Sequence changes in a nanobody against a gammaproteobacterial CENP-V/GFA domain-containing protein

Target sequence: MNGSCLCGGVKFHFEKFDSSIANCHCSMCRKFSGAAYGTFGTVNSEKMNWESGFELIKIFYSSQKAHRGFCSTCGSSIFYRLTTPNAPFEIALGLLETEPTKPVSANIYCAHRPDWPRNIGAIPDFEESRNL

Starting nanobody: EVQLVESGGGVVQPGRSLRLSCAASGFTLKRYAMHWVRQAPGKGLEWIGNIIGNFRPEYNPSLKSLVTISRDDSTNTLYLQMNSLRAEDTAIYYCARSKSPFSETNIAYWGKGTLVTVSS

In silico complex, binder last:
Amino acid sequence: MNGSCLCGGVKFHFEKFDSSIANCHCSMCRKFSGAAYGTFGTVNSEKMNWESGFELIKIFYSSQKAHRGFCSTCGSSIFYRLTTPNAPFEIALGLLETEPTKPVSANIYCAHRPDWPRNIGAIPDFEESRNL
Amino acid sequence: EVQLVESGGGVVQPGRSLRLSCAASGFTLKRYAMHWVRQAPGKGLEWIGNIIGNFRPEYNPSLKSLVTISRDDSTNTLYLQMNSLRAEDTAIYYCARSKSPFSETNIAYWGKGTLVTVSS
């Protein structure tokens, strides 16, 4: 599994996710991802390989229990993590350059799901940009 | 070549404060997990804490109120501030670098150490 931020300044790899992949609908994950939800997979910290740009990752301590890393150059959301020793990384799947070997298998914190993403199946699909 | 050189050790009275320095060369401190570790006479290694990238420093819970780890990126120097020193803080103090970025447990490089003696 290889991944990078939008500008390419942060690059990482790991062999596989250490747990299932989830869509998190909590307000912090939505705000961190700028999206209807954030999609994250668990990687044990000792199995993460930060190939380049680790020093570019800025840390936001979103609560007393958790922190979130993003690229200081391009703003790409990279991970969230519990603020405990040796806590695993929850890696944002949007940064992957390789397809994961297992699908997203859960939606979590759905009680915090906003209304505006509803009716996704009723919305038309375009292969390219929408014609105006 | 990776080099780590500790300094600032010596004899201090109980209750005093002391700041240790670790001058690093051959690599950029901010790119690696940097640790402080000590070894009291006749004892094993005791982890004091680390500083990794832009993360807040982490500490051994038993020492958290007594120590502060910091880094000056412009001089590539790691610091350990120790307060309210006690006789049991007598030890050789090492700075150490992880094998790879964010490798909290895989220490690969050690300094020579600096001796701190807390005695009246």

The site on this CENP-V/GFA protein combines an aromatic patch (Trp50, Phe54, Phe79, Phe89) with charged and polar neighbours, including Glu55, Arg81 and Asn86. The starting nanobody rests Ile52 and Phe55 of CDR2, and Pro101 and Phe102 of CDR3, on the patch. Its Arg31, in CDR1, forms a salt bridge with target Glu55, and its Glu104 does so with target Arg81.

All structures and outcomes here are computed, and none has been measured. Numbering runs sequentially along each chain, not by an antibody scheme. Below, residues belong to the nanobody unless marked as the target's. Each round modifies the template, the best design so far.

In round 1, Glu58→Tyr + Phe102→Tyr + Thr105→Asn underperforms the starting design in silico. Phe102 lies against target Trp50, Phe54, Arg81 and Phe89, where an added hydroxyl may be hard to accommodate. The variant has no reliable placement, however, so the cause remains open.

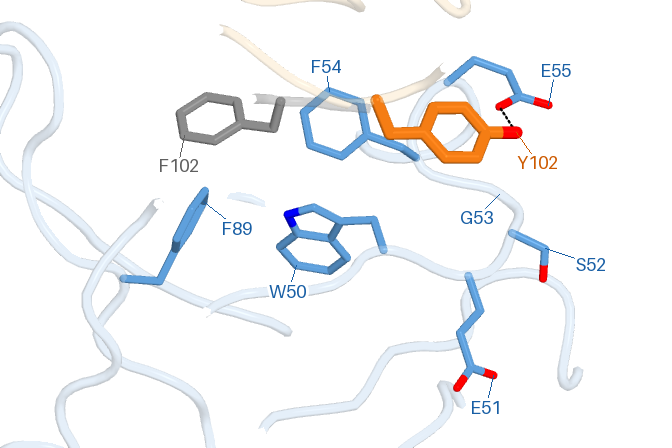
Phe102→Tyr near target Trp50, Phe54 and Phe89, with the old side chain gray, the new one orange and target residues blue. The close-ups each come from a single predicted structure, whose polar contacts are dashed; the text goes by what most predictions agree on, which may be fewer bonds.

Round 2 tests Lys30→Arg + Phe102→Tyr + Thr105→Asn, which also underperforms. Arginine keeps the positive charge beside target Glu55, but the pose is again uncertain. The changes shared with round 1 are plausible causes in this background, though they cannot be separated.

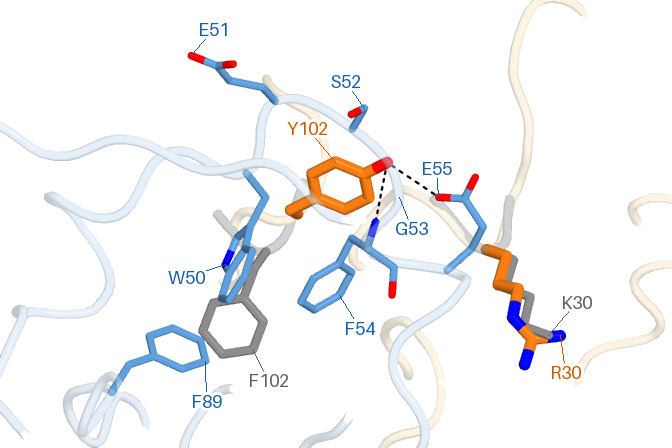
Phe102→Tyr and Lys30→Arg with target Trp50, Phe54, Glu55 and Phe89.

Round 3, Lys30→Arg + Ile52→Trp + Glu58→Tyr, performs about level with the template, which is retained. The larger Trp52 reaches target Phe89 as well as Phe54, and Tyr58 meets target Thr84. Losses may offset these gains: position 30 leaves target Glu55, and Phe102 exchanges target Phe54 and Phe89 for Asn49.

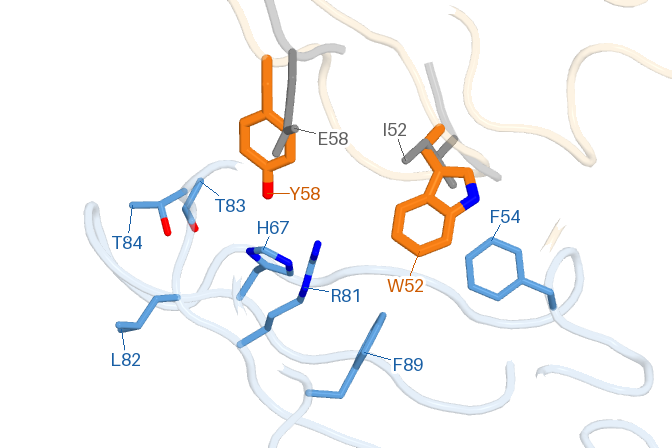
Ile52→Trp and Glu58→Tyr with target Phe54, Thr84 and Phe89.

In round 4, Ile52→Trp + Ser100→Lys + Phe102→Tyr outperforms the template by a wide margin in silico and replaces it. Trp52 spans target Phe54 and Phe89. Where serine made no lasting contact, the long Lys100 hydrogen-bonds to target Asn49 and the Glu46 backbone. Tyr102 stays against target Trp50 and Phe54 and adds a hydrogen bond to target Glu55, chemistry that suits the polar edge of an aromatic patch.

The pose also shifts, bringing framework Trp47 onto target Pro85 and Thr105 onto target Glu46, while target Glu55 loses the Lys30 contact and the Arg31 salt bridge. Trp52 and Tyr102 each appeared earlier without a net gain, so the benefit may come from Lys100 or from the combination.

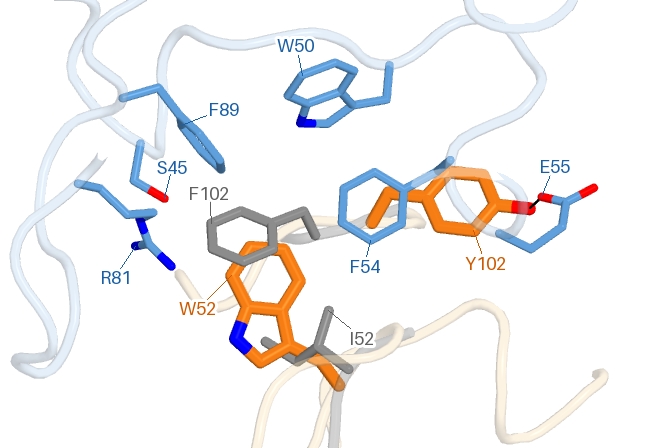
Phe102→Tyr and Ile52→Trp with target Trp50, Phe54, Glu55 and Phe89.

Round 5 introduces Trp52→Ile + Glu58→Tyr + Asn106→Ser and underperforms heavily. No dependable complex emerges. Glu58 and Asn106 only graze the target, so removal of the broad Trp52 ring from target Phe54 and Phe89 is a reasonable suspect.

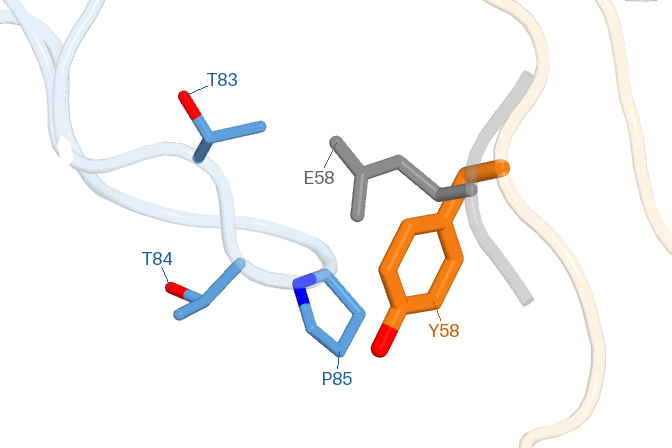
Glu58→Tyr beside target Thr83, Thr84 and Pro85.

Arg56→Ser + Tyr102→Phe, in round 6, falls far below the template. Phenylalanine lacks the hydroxyl that bonds to target Glu55, and serine offers less surface than Arg56 to target Tyr61. Either loss could matter, but the pose is too uncertain to tell.

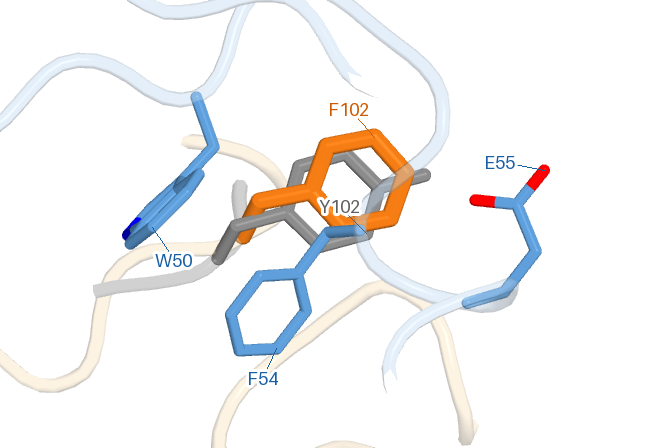
Tyr102→Phe with target Trp50, Phe54 and Glu55.

Round 7, Tyr102→Val + Glu104→Thr, greatly underperforms as well. The changes remove both the ring lying on target Trp50 and Phe54 and the charge paired with target Arg81, which may be why the model finds no settled arrangement.

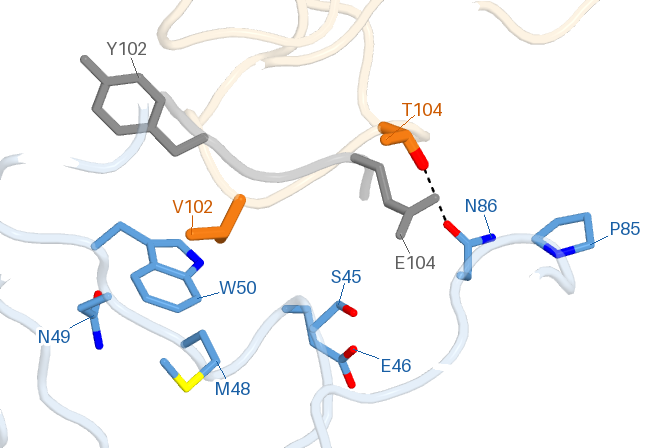
Tyr102→Val and Glu104→Thr with target Ser45, Trp50 and Asn86.

With Asn54→His + Glu58→Asn + Thr105→Ser, round 8 underperforms the template. Asn54 hydrogen-bonds to the target backbone at Glu55 and Ile57, whereas histidine keeps only the Glu55 bond, suggesting that the amide fits better. Asn58 touches target Pro85 and Ser105 stays on target Glu46, but Lys100 loses its bond to that glutamate's backbone.

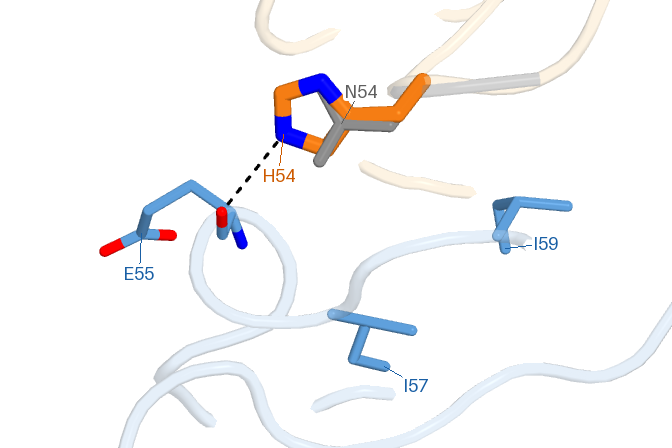
Asn54→His with target Glu55, Ile57 and Ile59.

Round 9 combines Asn54→Val + Glu58→Val + Ser103→Asp, and the result is far weaker in silico. Valine's side chain cannot reproduce the hydrogen bonds of Asn54. This is one possible cause, since the variant cannot be placed with confidence.

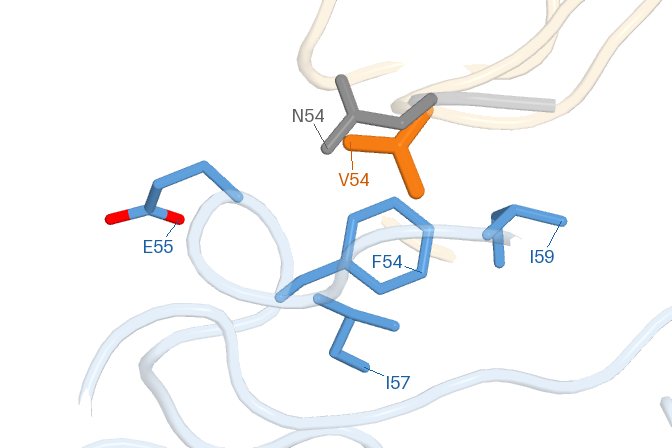
Asn54→Val with target Phe54, Glu55, Ile57 and Ile59.

In round 10, Thr28→Ser + Lys30→Arg + Thr105→Asn outperforms the template and is carried forward. Thr105 simply rested on target Glu46. Asn105 keeps that contact and hydrogen-bonds to target Ser45, Asn86 and the Glu46 backbone, although Lys100 gives up its own bond to that backbone. Ser28 makes no stable contact and Arg30 only brushes target Glu55, so the new amide is the likeliest contributor, though it is not tested alone.

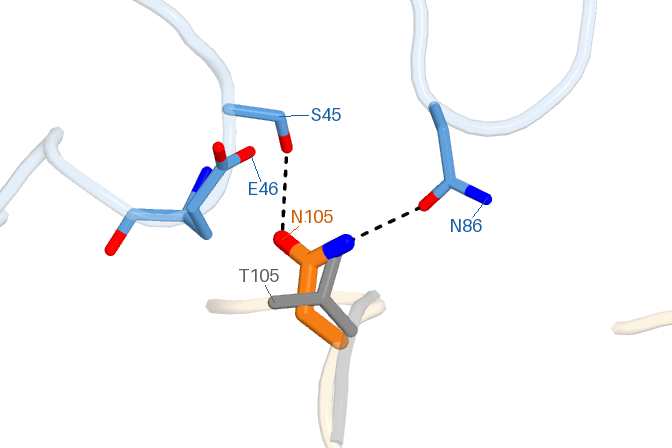
Thr105→Asn with target Ser45, Glu46 and Asn86.

Round 11, Leu29→Ile + Ser98→Thr, outperforms that design and becomes the template. Neither position steadily touches the target before or after, while Phe55 gains contact with target Phe89. The β-branched side chains may adjust the loops from within, but the contacts do not establish a cause.

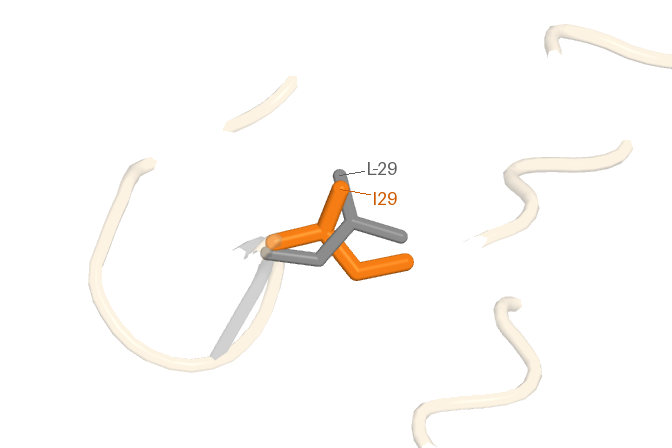
Leu29→Ile, with no target residue near enough to be drawn.

Asn54→Met + Asn105→Tyr underperforms sharply in round 12. Both changes replace a compact hydrogen-bonding amide with a larger side chain, plausibly disrupting the bonds to the target backbone and to target Ser45 and Asn86. No trustworthy pose is available to confirm this.

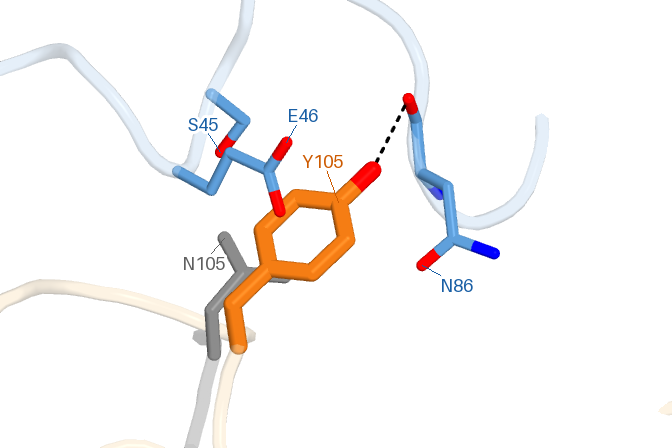
Asn105→Tyr with target Ser45, Glu46 and Asn86.

Round 13 tests Phe55→Met + Glu58→Asp + Glu104→Tyr, which trails the template by a large margin. Met55 keeps target Ile59 and Phe79 and reaches Arg81, but loses the target rings of Phe54, His67 and Phe89. Position 58 moves from target Thr83 and Thr84 to Pro85. Tyr104 retains the bond to the target Asn86 backbone but forfeits the salt bridge with target Arg81. Lost ring packing and lost charge pairing probably both contribute.

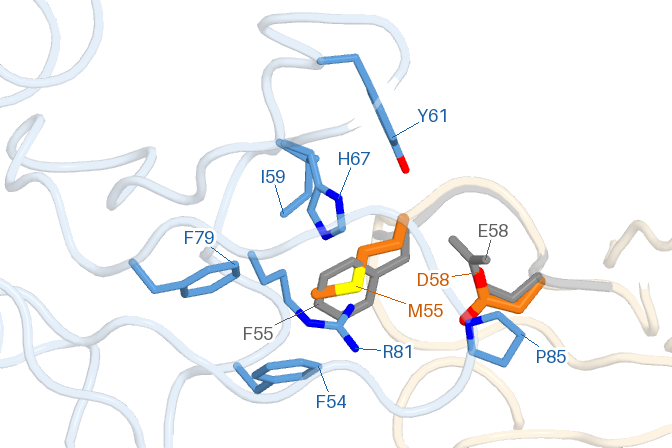
Phe55→Met and Glu58→Asp with target Phe54, Ile59, His67, Phe79 and Pro85.

In round 14, Arg31→Tyr + Phe55→Tyr greatly underperforms in silico. Tyr31 gains contacts with target Phe54 and Glu55, but the nanobody shifts. Tyr55 leaves the cluster that held phenylalanine for target Tyr61, and Trp52 loses target Phe54 and Phe89. The largely nonpolar surroundings of position 55 may not accept a hydroxyl.

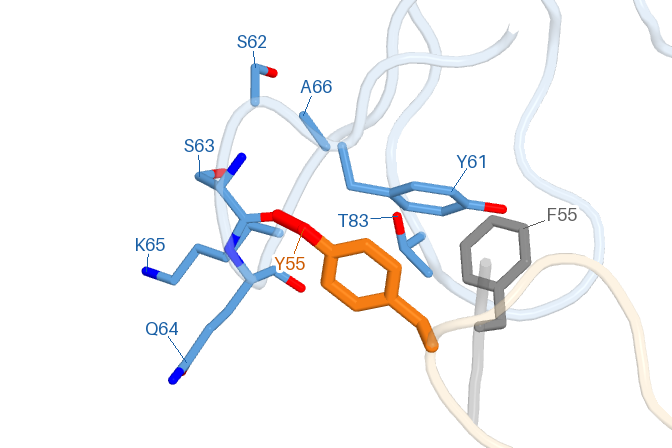
Phe55→Tyr near target Tyr61 through Ala66 and Thr83, with the old binder laid onto the new pose.

Round 15, Glu58→Leu + Glu104→Ser + Asn105→Arg, also lands far below the template. Leu58 and Ser104 hold no persistent contact, and Arg105 merely skims target Glu46. The polar links to target Ser45, Arg81 and Asn86 disappear, as does the Lys100 bond to target Asn49, which likely accounts for the decline.

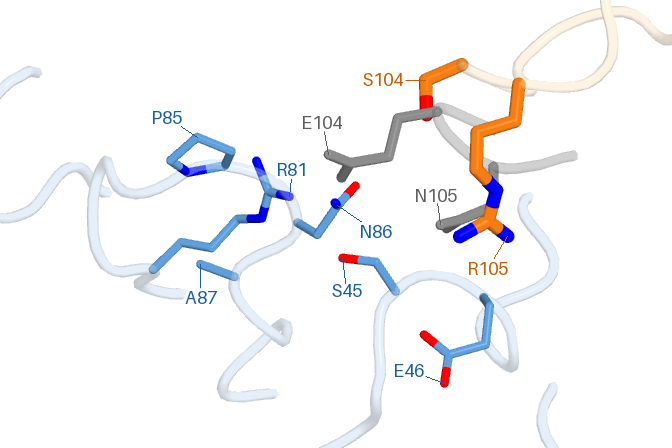
Glu104→Ser and Asn105→Arg with target Ser45, Glu46, Arg81 and Asn86.

Round 16 makes Arg30→Asn + Glu58→Tyr and underperforms by a wide margin. In the current template Arg30 forms a salt bridge with target Glu55, a contact that the shorter, neutral asparagine loses. Tyr58 adds target Pro85 to its contacts, but Phe55 parts from target Phe89 and Asn105 no longer rests on target Glu46. The added bulk apparently does not compensate.

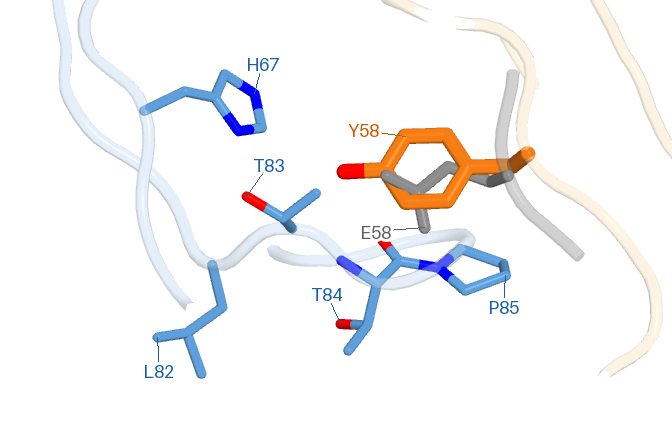
Glu58→Tyr with target His67, Thr83, Thr84 and Pro85.

In round 17, Gly53→Tyr + Arg56→Val + Glu104→Leu underperforms heavily. Leucine cannot pair with target Arg81, valine shortens the side chain facing target Tyr61, and a ring in place of glycine may crowd CDR2. With the pose unresolved, these explanations remain possibilities.

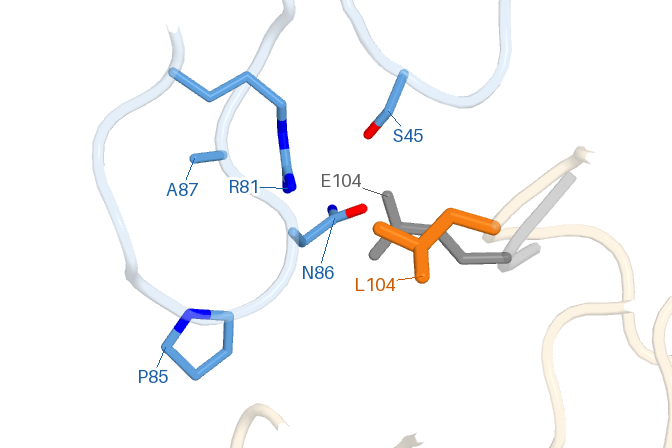
Glu104→Leu with target Ser45, Arg81 and Asn86.

The best design is the round 11 template, carrying Thr28→Ser + Leu29→Ile + Lys30→Arg + Ile52→Trp + Ser98→Thr + Ser100→Lys + Phe102→Tyr + Thr105→Asn. It far outperforms the start in silico, and its predicted interface is moderately confident. It includes every change from the underperforming round 2, which suggests that their value depends on the surrounding sequence.

Final nanobody: EVQLVESGGGVVQPGRSLRLSCAASGFSIRRYAMHWVRQAPGKGLEWIGNIWGNFRPEYNPSLKSLVTISRDDSTNTLYLQMNSLRAEDTAIYYCARTKKPYSENNIAYWGKGTLVTVSS

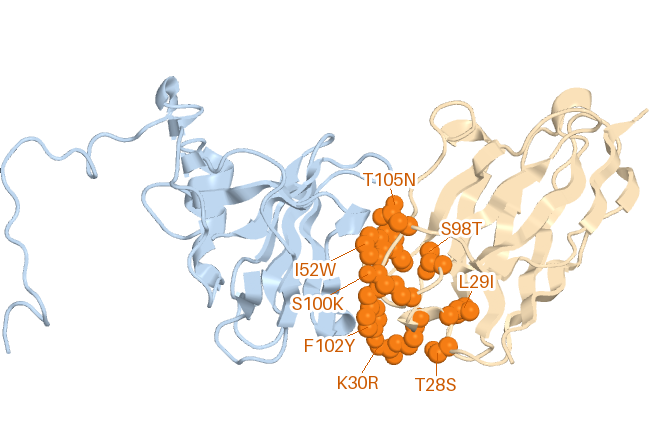
The whole final complex, with the target pale blue, the binder pale orange and side chains that differ from the start as orange spheres.

For this target, the predictions favor an aromatic core with a polar rim. The core has a broad Trp52 across target Phe54 and Phe89, a nonpolar Phe55 ring against target Ile59, His67 and Phe79, and Tyr102 offering its hydroxyl to target Glu55. At the rim, they favor compact amides at 54, for the target backbone, and at 105, for target Ser45 and Asn86. They also favor acidic Glu104 opposite target Arg81, and long basic side chains at 30, 56 and 100, facing target Glu55, Tyr61 and Asn49 respectively.

Because every round combines changes, these preferences are inferences. Within that limit, the predictions argue against shrinking positions 52 or 102, placing methionine or tyrosine at 55, replacing the amides with bulky or nonpolar groups, and removing the charges at 30 or 104. No variant that replaces Glu58 outperforms its template.